# Reshaping a minibinder for a bacterial nucleotidyl transferase domain

The surface covered by this binder combines helices, strands and loops, with aromatic and aliphatic side chains lying among acidic ones. It belongs to a bacterial polymerase nucleotidyl transferase domain-containing protein, and the binder is a helical miniprotein of 75 residues. Every structure and outcome here is computed rather than measured.

Target sequence: MNKNEVMQLLNSLSPDYARFGVKSIGLFGSMARDEARIDSDIDILVEFKDTPTFDSYMNLKFYLEDLLGRNVDLVEKETLHPSLCSNVESELIEIAALPTVFRRHIGK

Starting binder: MSEIKKKAKEFLKKLEKYLKDEEEQSSAGRAKIRQYIRIIRRFLNEEEPPPYKDFDPKTFERAFEAFEKKLEILQ

A model of the two together, with the target as the first chain:
Amino acid sequence: MNKNEVMQLLNSLSPDYARFGVKSIGLFGSMARDEARIDSDIDILVEFKDTPTFDSYMNLKFYLEDLLGRNVDLVEKETLHPSLCSNVESELIEIAALPTVFRRHIGK
Amino acid sequence: MSEIKKKAKEFLKKLEKYLKDEEEQSSAGRAKIRQYIRIIRRFLNEEEPPPYKDFDPKTFERAFEAFEKKLEILQ
Repeated sequence: MNKNEVMQLLNSLSPDYARFGVKSIGLFGSMARDEARIDSDIDILVEFKDTPTFDSYMNLKFYLEDLLGRNVDLVEKETLHPSLCSNVESELIEIAALPTVFRRHIGK
Repeated sequence: MSEIKKKAKEFLKKLEKYLKDEEEQSSAGRAKIRQYIRIIRRFLNEEEPPPYKDFDPKTFERAFEAFEKKLEILQ
């Protein structure tokens, strides 16, 4: 599975991210750099609207793992170690905003 | 409930031991372990009488299997 395939799958979940309380979500790490091995974990950076519970965090992680067929390392943006922030931001590939539905709400 | 919190405390100790035995310098693997520590500490600090609003024992079982597998890979 390559970066483009991962991003296609993650984009297909755009309607579901709101019910998980996700504000933004993106790919980083070796998969985002096209350096992933066949069995590499997938690194996902997430920002929640509110602090997640244990269940809400783990359910999102497992939901993504079930879709991608790979282990997902789900990292909250607010907890990213400062020494990694610039590296993560330089390689981060974010999911586009919610397409038509979100734009209609904003256009009002 | 006390059994689930006991398992969570035991796993937290394993993760904290891992971070003490490794250099503190940041790496992607250490950042992920810190994320797990934060989530488990959050769970342990939640004060809710049973039943929990969002509690699902299957989620906890799956989570701890994933945490243990992750720790084995990092060693």

Each variant is built on the current lead, the best design so far. Residues labelled "target" belong to the target, and all others are the binder's.

## 1. Phe60Trp and Arg62Ile

Q: In helix 3, Phe60 rests on target Phe54, while Arg62 lies against target Phe62 and forms a salt bridge with target Asp66. Claim: Phe60Trp with Arg62Ile improves on the starting design. Agree or disagree?

A: Disagree; it is predicted to bind worse. No reliable bound arrangement emerges. Isoleucine cannot keep the salt bridge, and tryptophan may crowd its neighbours.

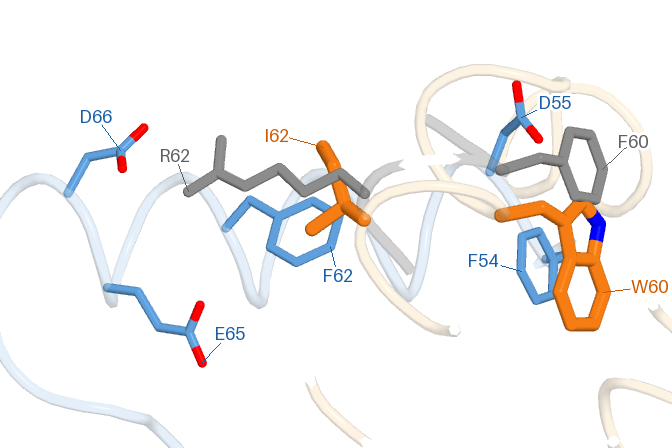
Arg62Ile and Phe60Trp, with old side chains in gray, new ones in orange, and target residues including Phe54, Phe62 and Asp66 in blue. Here and below, any dashes link polar atoms that lie close in one sampled model; a bond that most other predictions lack is treated as absent in the text.

## 2. Ala28Leu, Arg38Leu, Arg42Asp and Lys70His

Q: In helix 2, Ala28 grazes target Leu84, Arg38 meets target Thr79, and Arg42 pairs with target Glu76. Lys70 in helix 3 pairs with target Asp41 and Asp73. How would binding shift with Ala28Leu, Arg38Leu, Arg42Asp and Lys70His?

A: It is predicted to weaken, and the binder's placement becomes uncertain. Stripping positive charge and putting an acid near target Glu76 probably suits this acidic surface poorly.

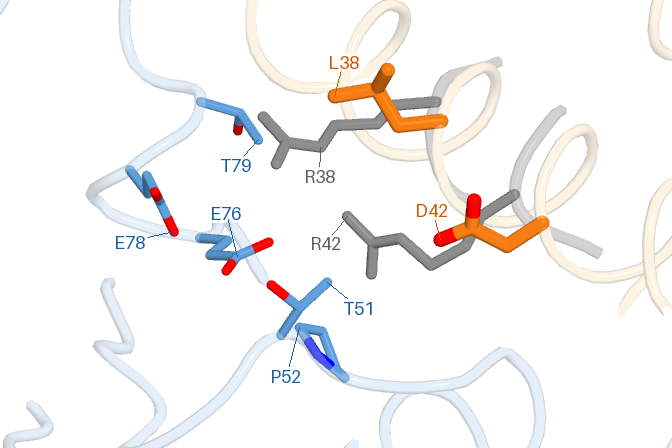
Arg42Asp and Arg38Leu beside target Pro52, Glu76 and Thr79.

## 3. Asp54Ser and Arg62Ile

Q: Loop residue Asp54 brushes target Asp55, and Arg62 engages target Phe62 and Asp66. How does Asp54Ser with Arg62Ile stack up against the current lead?

A: Behind it in predicted binding, with no dependable pose. Arg62Ile has now appeared in two setbacks, which suggests the arginine matters, though neither variant isolates it.

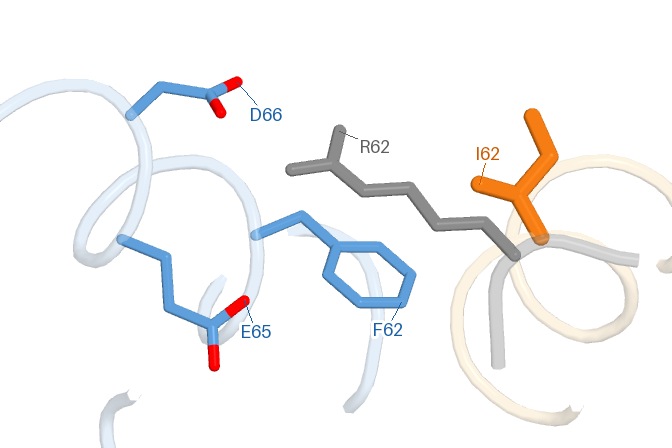
Arg62Ile beside target Phe62, Glu65 and Asp66.

## 4. Phe43Ile and Phe67Leu

Q: Phe43 in helix 2 and Phe67 in helix 3 both press against target Phe54, and Phe67 also reaches target Met58. Are Phe43Ile and Phe67Leu likely to hurt the interaction?

A: Yes, they are expected to hurt it. The new contacts are unresolved. Both replacements are hydrophobic, but they may be too small to enclose the target's ring.

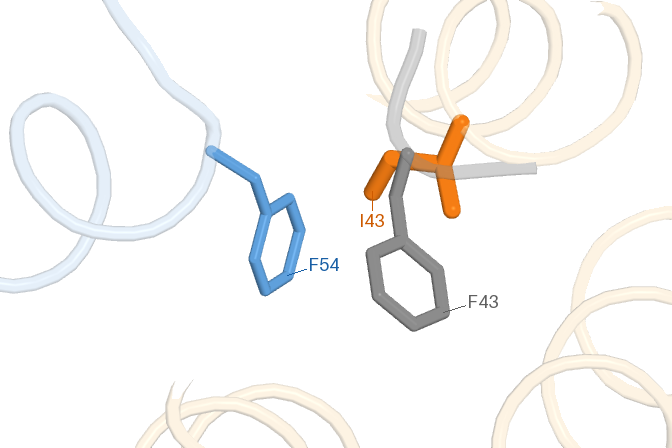
Phe43Ile beside target Phe54.

## 5. Ala31Arg, Tyr36Phe, Glu46Asp and Phe60Leu

Q: In helix 2, Ala31 has no steady partner, and Tyr36 skims target Tyr57, Lys61 and Asp73. Loop residue Glu46 grazes target Thr53 and Phe54, the ring that Phe60 contacts. Is combining Ala31Arg, Tyr36Phe, Glu46Asp and Phe60Leu an upgrade or a downgrade?

A: A predicted downgrade. Without a trustworthy model of the complex, the contacts cannot say which mutation is responsible.

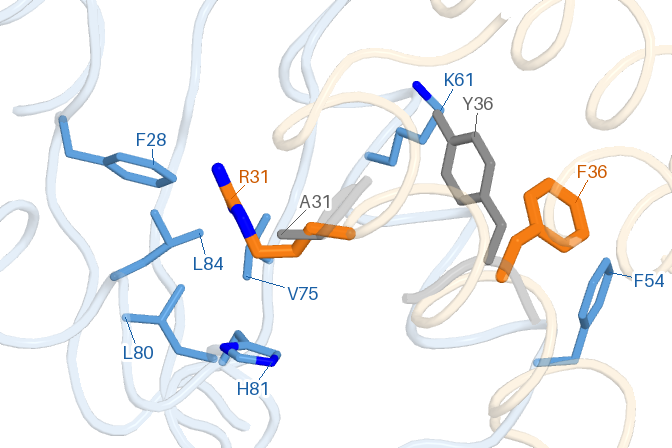
Tyr36Phe and Ala31Arg with target Phe28, Lys61, Val75 and Leu80.

## 6. Ser27Pro and Ala28Met

Q: Ser27 and Ala28, early in helix 2, only just reach target Leu84. Claim: Ser27Pro with Ala28Met makes a better binder than the current lead. Agree or disagree?

A: Agree, it is predicted to bind better, and both mutations carry forward. Pro27 settles against target Leu84, and Met28 against target Phe28 and Leu84, although Gln35 loses its hydrogen bond to target Thr79. Covering this hydrophobic patch probably outweighs that loss.

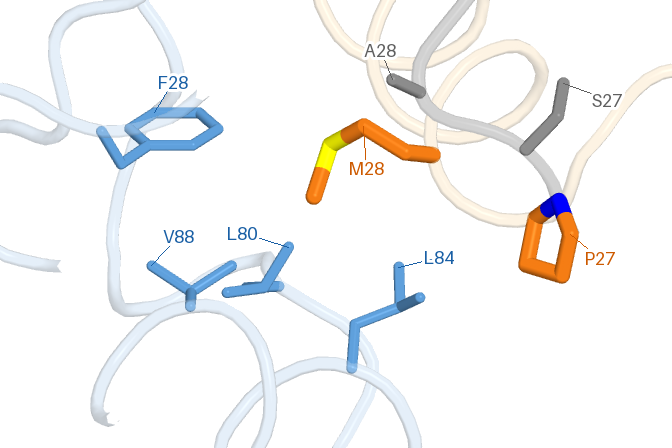
Ala28Met and Ser27Pro with target Phe28, Leu80, Leu84 and Val88.

## 7. Asp54Glu and Phe67Gln

Q: Asp54 lightly touches target Asp55, while Phe67 sits on target Phe54 and Met58. How would binding shift with Asp54Glu and Phe67Gln?

A: It is predicted to weaken sharply, leaving no clear pose. A polar amide is plausibly a poor partner for those two hydrophobic residues, though the longer acid in the loop could contribute.

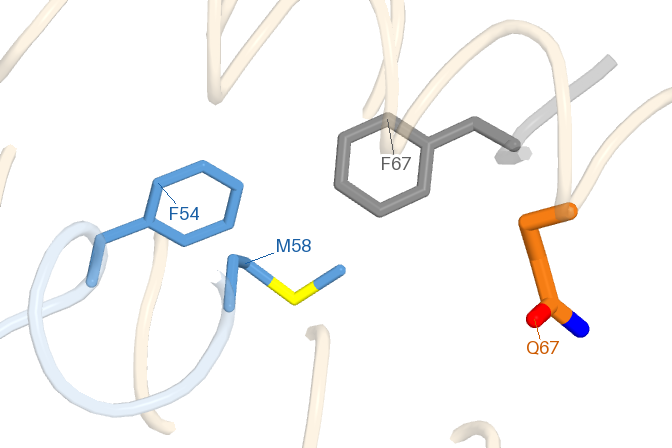
Phe67Gln beside target Phe54 and Met58.

## 8. Lys32Thr and Arg62Val

Q: Lys32 in helix 2 forms salt bridges with target Asp43 and Asp73, as Arg62 does with target Asp66. How does Lys32Thr with Arg62Val stack up against the current lead?

A: Far behind it in the prediction, with no convincing placement. Short, neutral side chains cannot replace these charge pairs, which probably explains the drop.

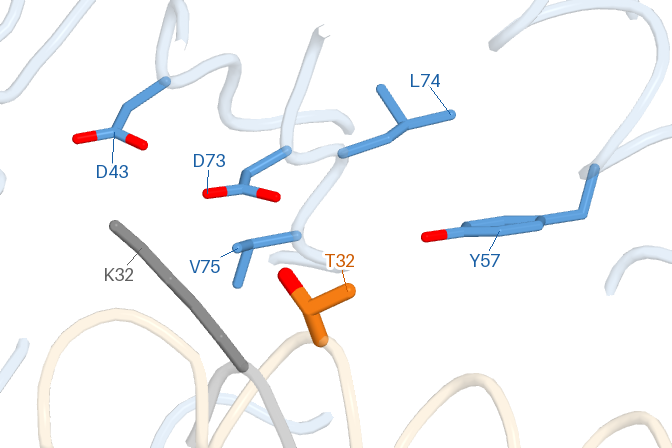
Lys32Thr with target Asp43, Tyr57 and Asp73.

## 9. Lys32Tyr and Gln35Lys

Q: Lys32 pairs with target Asp43 and Asp73. One turn along, Gln35 lies on target Tyr57 and hydrogen-bonds to the backbone and side chain of target Glu76. Are Lys32Tyr and Gln35Lys likely to hurt?

A: Yes, modelled binding suffers badly, and the pose is uncertain. The new lysine probably replaces neither the lost salt bridges nor glutamine's ability to both donate and accept hydrogen bonds.

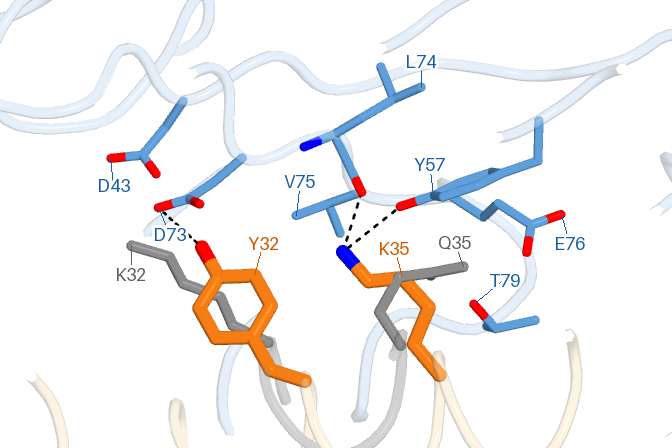
Gln35Lys and Lys32Tyr with target Asp43, Tyr57, Asp73 and Glu76.

## 10. Tyr36Phe, Arg38Gln, Asp54Tyr and Ala63Pro

Q: Tyr36 and Asp54 make glancing contacts, and Arg38 meets target Glu76 and Thr79. Ala63 in helix 3 nestles among target Phe54, Met58 and Phe62. Is combining Tyr36Phe, Arg38Gln, Asp54Tyr and Ala63Pro an upgrade or a downgrade?

A: A large predicted downgrade, with no reliable complex to inspect. Proline within helix 3 is a natural suspect because it interrupts backbone hydrogen bonding, but three other mutations accompany it.

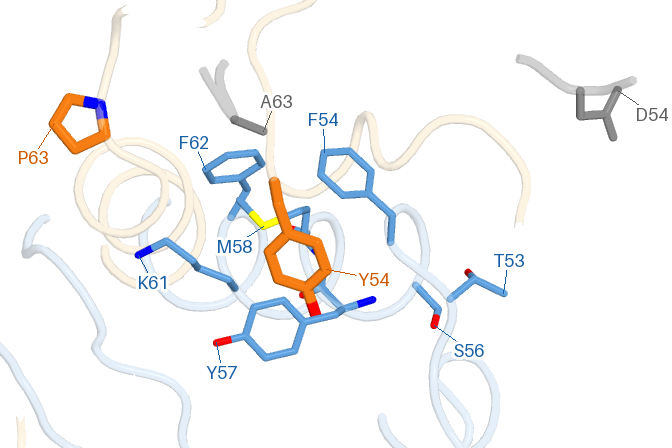
Ala63Pro and Asp54Tyr with target Thr53, Phe54, Met58 and Phe62.

## 11. Arg62Val and Ala63Gly

Q: Arg62 and Ala63 share target Phe62, and the arginine also pairs with target Asp66. Claim: Arg62Val with Ala63Gly beats the current lead. Agree or disagree?

A: Disagree; computed binding is far worse, and no firm pose appears. The likely costs are a lost salt bridge, a missing methyl group and a helix loosened by glycine.

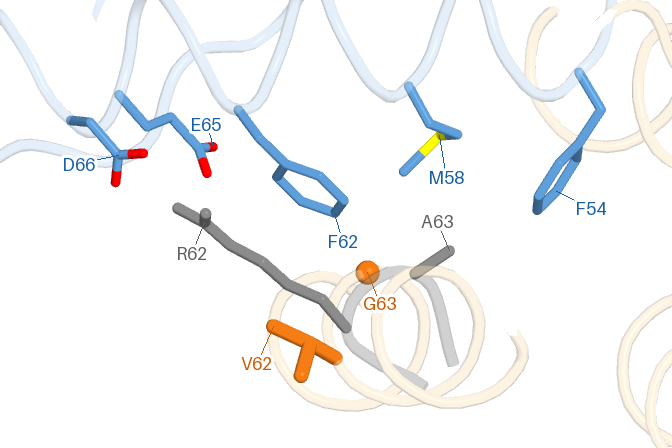
Ala63Gly and Arg62Val with target Phe54, Met58, Phe62 and Asp66.

## 12. Lys32His, Phe43Trp, Phe60Asn and Arg62Lys

Q: Lys32 and Arg62 pair with target aspartates, while Phe43 and Phe60 contact target Phe54. How would binding shift with Lys32His, Phe43Trp, Phe60Asn and Arg62Lys?

A: It is expected to weaken greatly. The binder cannot be placed with confidence, so the cause stays open. One possibility is that histidine, shorter than lysine and mostly neutral, fails to hold target Asp43 and Asp73.

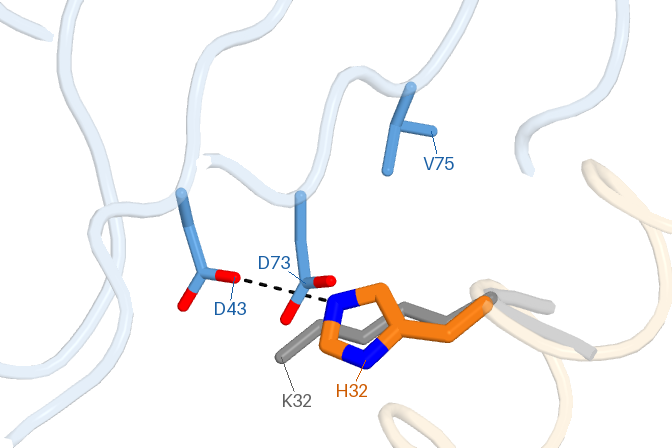
Lys32His beside target Asp43, Asp73 and Val75.

## 13. Lys9Ala, Arg30Gln, Glu47Ala and Phe60Asn

Q: Lys9 in helix 1, Arg30 in helix 2 and loop residue Glu47 have no lasting target contact, while Phe60 rests on target Phe54. How does the Lys9Ala, Arg30Gln, Glu47Ala and Phe60Asn variant stack up?

A: Ahead in predicted binding, so all four join the current lead. Asn60 merely brushes target Phe54 and Asp55, the other three stay uninvolved, and Gln35 regains its hydrogen bond to target Thr79. The ring at position 60 appears dispensable, but the contacts do not clearly explain the gain.

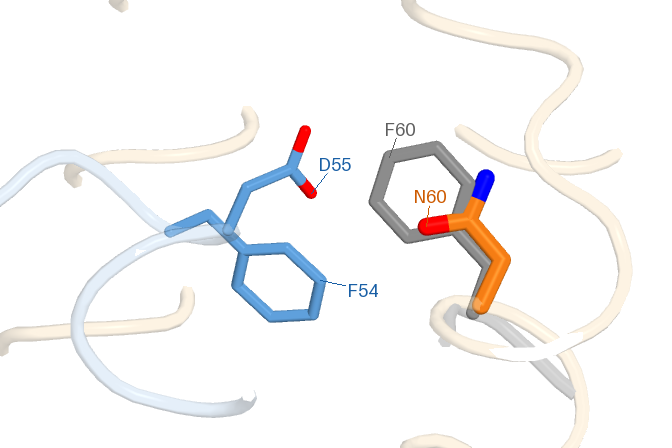
Phe60Asn beside target Phe54 and Asp55.

## 14. Thr59Ile and Phe67Tyr

Q: In helix 3, Thr59 hydrogen-bonds to target Asn59, and Phe67 covers target Phe54 and Met58. Is Thr59Ile with Phe67Tyr an upgrade or a downgrade?

A: A predicted upgrade, and both are kept. Ile59 trades the hydrogen bond for packing against target Asp55 and Asn59. Tyr67 holds target Met58 but no longer presses on target Phe54. Extra nonpolar contact at position 59 may help, while tyrosine preserves the ring that leucine and glutamine lack.

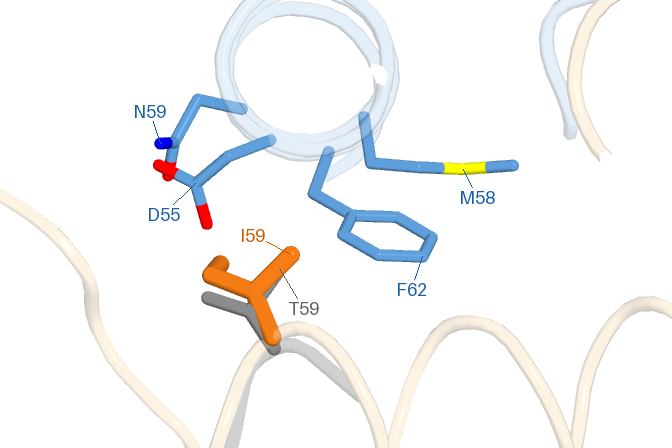
Thr59Ile with target Asp55, Met58, Asn59 and Phe62.

## 15. Lys32Arg and Asp56Asn

Q: Lys32 bridges target Asp43 and Asp73, and loop residue Asp56 grazes target Asp55. Are Lys32Arg and Asp56Asn likely to hurt the interaction?

A: Yes, the predicted damage is large. Arg32 keeps both salt bridges, while Asn56 has no steady partner. Ile59 gains target Phe62 and Lys70 pairs with target Asp73, but Met28 loses its packing with target Leu84, as does Tyr67 with target Met58. The binder may shift at the expense of hydrophobic contact, even with its charge pairs intact.

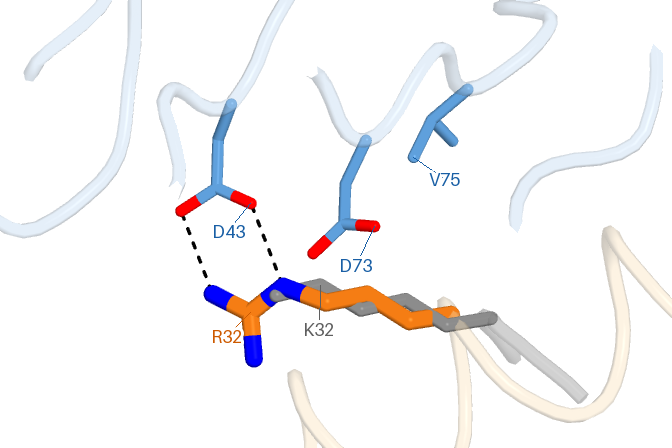
Lys32Arg beside target Asp43, Asp73 and Val75.

## 16. Arg38Thr

Q: Arg38 forms a salt bridge with target Glu76 and leans on target Thr79. Claim: Arg38Thr makes a better binder than the current lead. Agree or disagree?

A: Agree, modelled binding improves, and this lone mutation carries forward. Thr38 keeps the contact with target Thr79 and gives up the salt bridge. Since Arg42 already pairs with target Glu76, a second long, flexible arginine may cost more to hold in place than it returns.

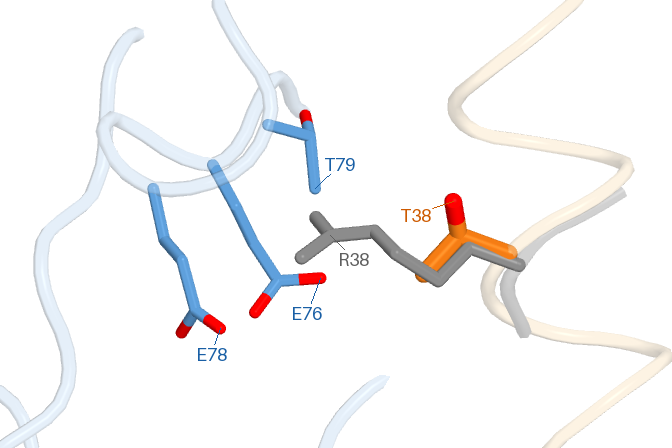
Arg38Thr beside target Glu76, Glu78 and Thr79.

## 17. Met1Pro and Ala66Ser

Q: Neither Met1 at the chain's start nor Ala66 in helix 3 touches the target consistently. How would binding shift with Met1Pro and Ala66Ser?

A: It is predicted to weaken greatly. Yet Ser66 now meets target Phe62, and Lys70 gains salt bridges with target Asp41 and Asp73. These contacts do not explain the result.

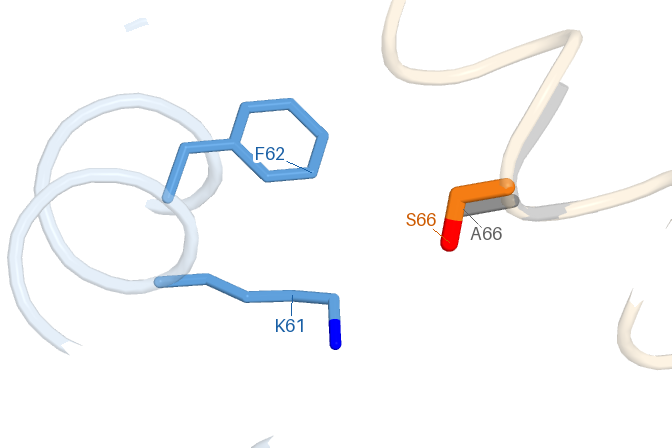
Ala66Ser beside target Lys61 and Phe62.

## 18. Gln35Asn, Glu46Met, Ile59Tyr and Ala63Val

Q: Gln35 hydrogen-bonds to target Glu76 and Thr79, and Ala63 fits among target Phe54, Met58 and Phe62. Glu46 and, by now, Ile59 touch the target only lightly. How does the Gln35Asn, Glu46Met, Ile59Tyr and Ala63Val variant stack up?

A: Far behind the current lead in computed binding, with its contacts unresolved. Asparagine may be too short for glutamine's hydrogen bonds, and valine too bulky for alanine's niche.

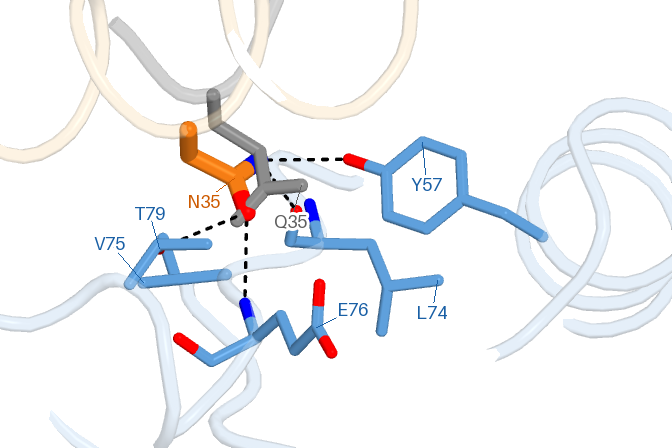
Gln35Asn with target Tyr57, Val75, Glu76 and Thr79.

## 19. Gln35Ile, Arg42Met, Phe55Thr and Arg62Glu

Q: Gln35 and Arg42 both engage target Glu76, loop residue Phe55 skims target Asp55, and Arg62 pairs with target Glu65 and Asp66. Is combining Gln35Ile, Arg42Met, Phe55Thr and Arg62Glu an upgrade or a downgrade?

A: A steep predicted downgrade, without a credible pose. Nonpolar side chains at positions 35 and 42 cannot make the old polar bonds, and Glu62 probably repels the target's acids.

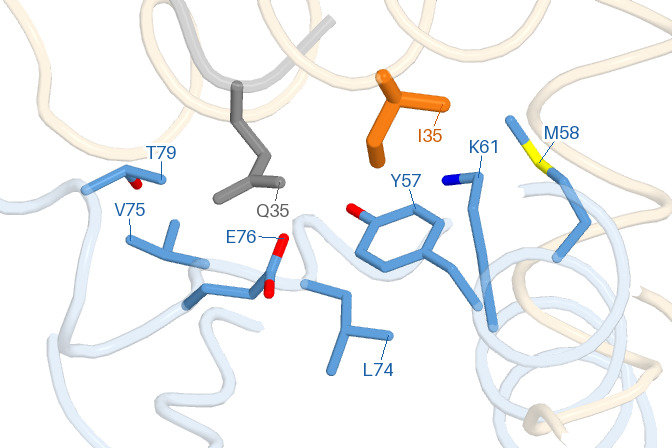
Gln35Ile with target Tyr57, Val75, Glu76 and Thr79.

## The best design and what this target wants

Variant 16 is the best overall, with a confidently modelled interface and far better predicted binding than the start. It carries Lys9Ala, Ser27Pro, Ala28Met, Arg30Gln, Arg38Thr, Glu47Ala, Thr59Ile, Phe60Asn and Phe67Tyr.

Final binder: MSEIKKKAAEFLKKLEKYLKDEEEQSPMGQAKIRQYITIIRRFLNEAEPPPYKDFDPKINERAFEAYEKKLEILQ

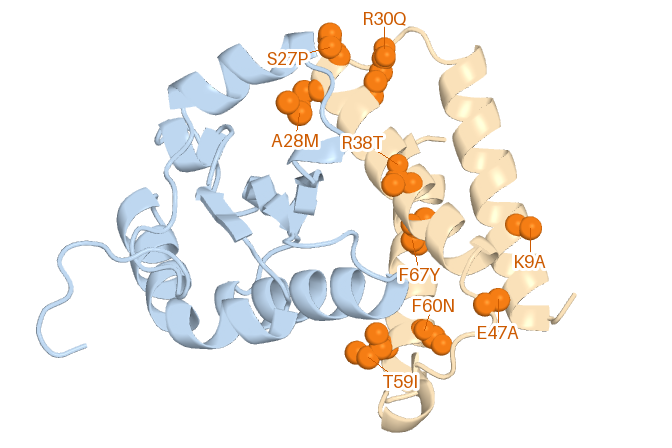
The final complex, with the target in pale blue, the binder in pale orange, and side chains that differ from the start as orange spheres.

The predictions favor well-placed positive charges: Lys32 for target Asp43 and Asp73, Arg42 for target Glu76, and Arg62 for target Glu65 and Asp66. They also favor glutamine at position 35, reaching target Glu76 and Thr79, and compact threonine over arginine at 38, the only mutation tested alone.

Hydrophobic packing supplies the rest. Ile39, Phe43, Ala63 and Phe64 gather around target Phe54, aromatic Tyr67 covers target Met58, and Met28, introduced with Pro27, extends the interface to target Phe28 and Leu84.

Although the evidence comes from combined mutations, the predictions argue against neutralizing or reversing those three charges, replacing Gln35 or the small Ala63, and removing the rings at positions 43 and 67. Even conservative swaps deserve caution, since a variant can keep its salt bridges and still fall far behind in predicted binding.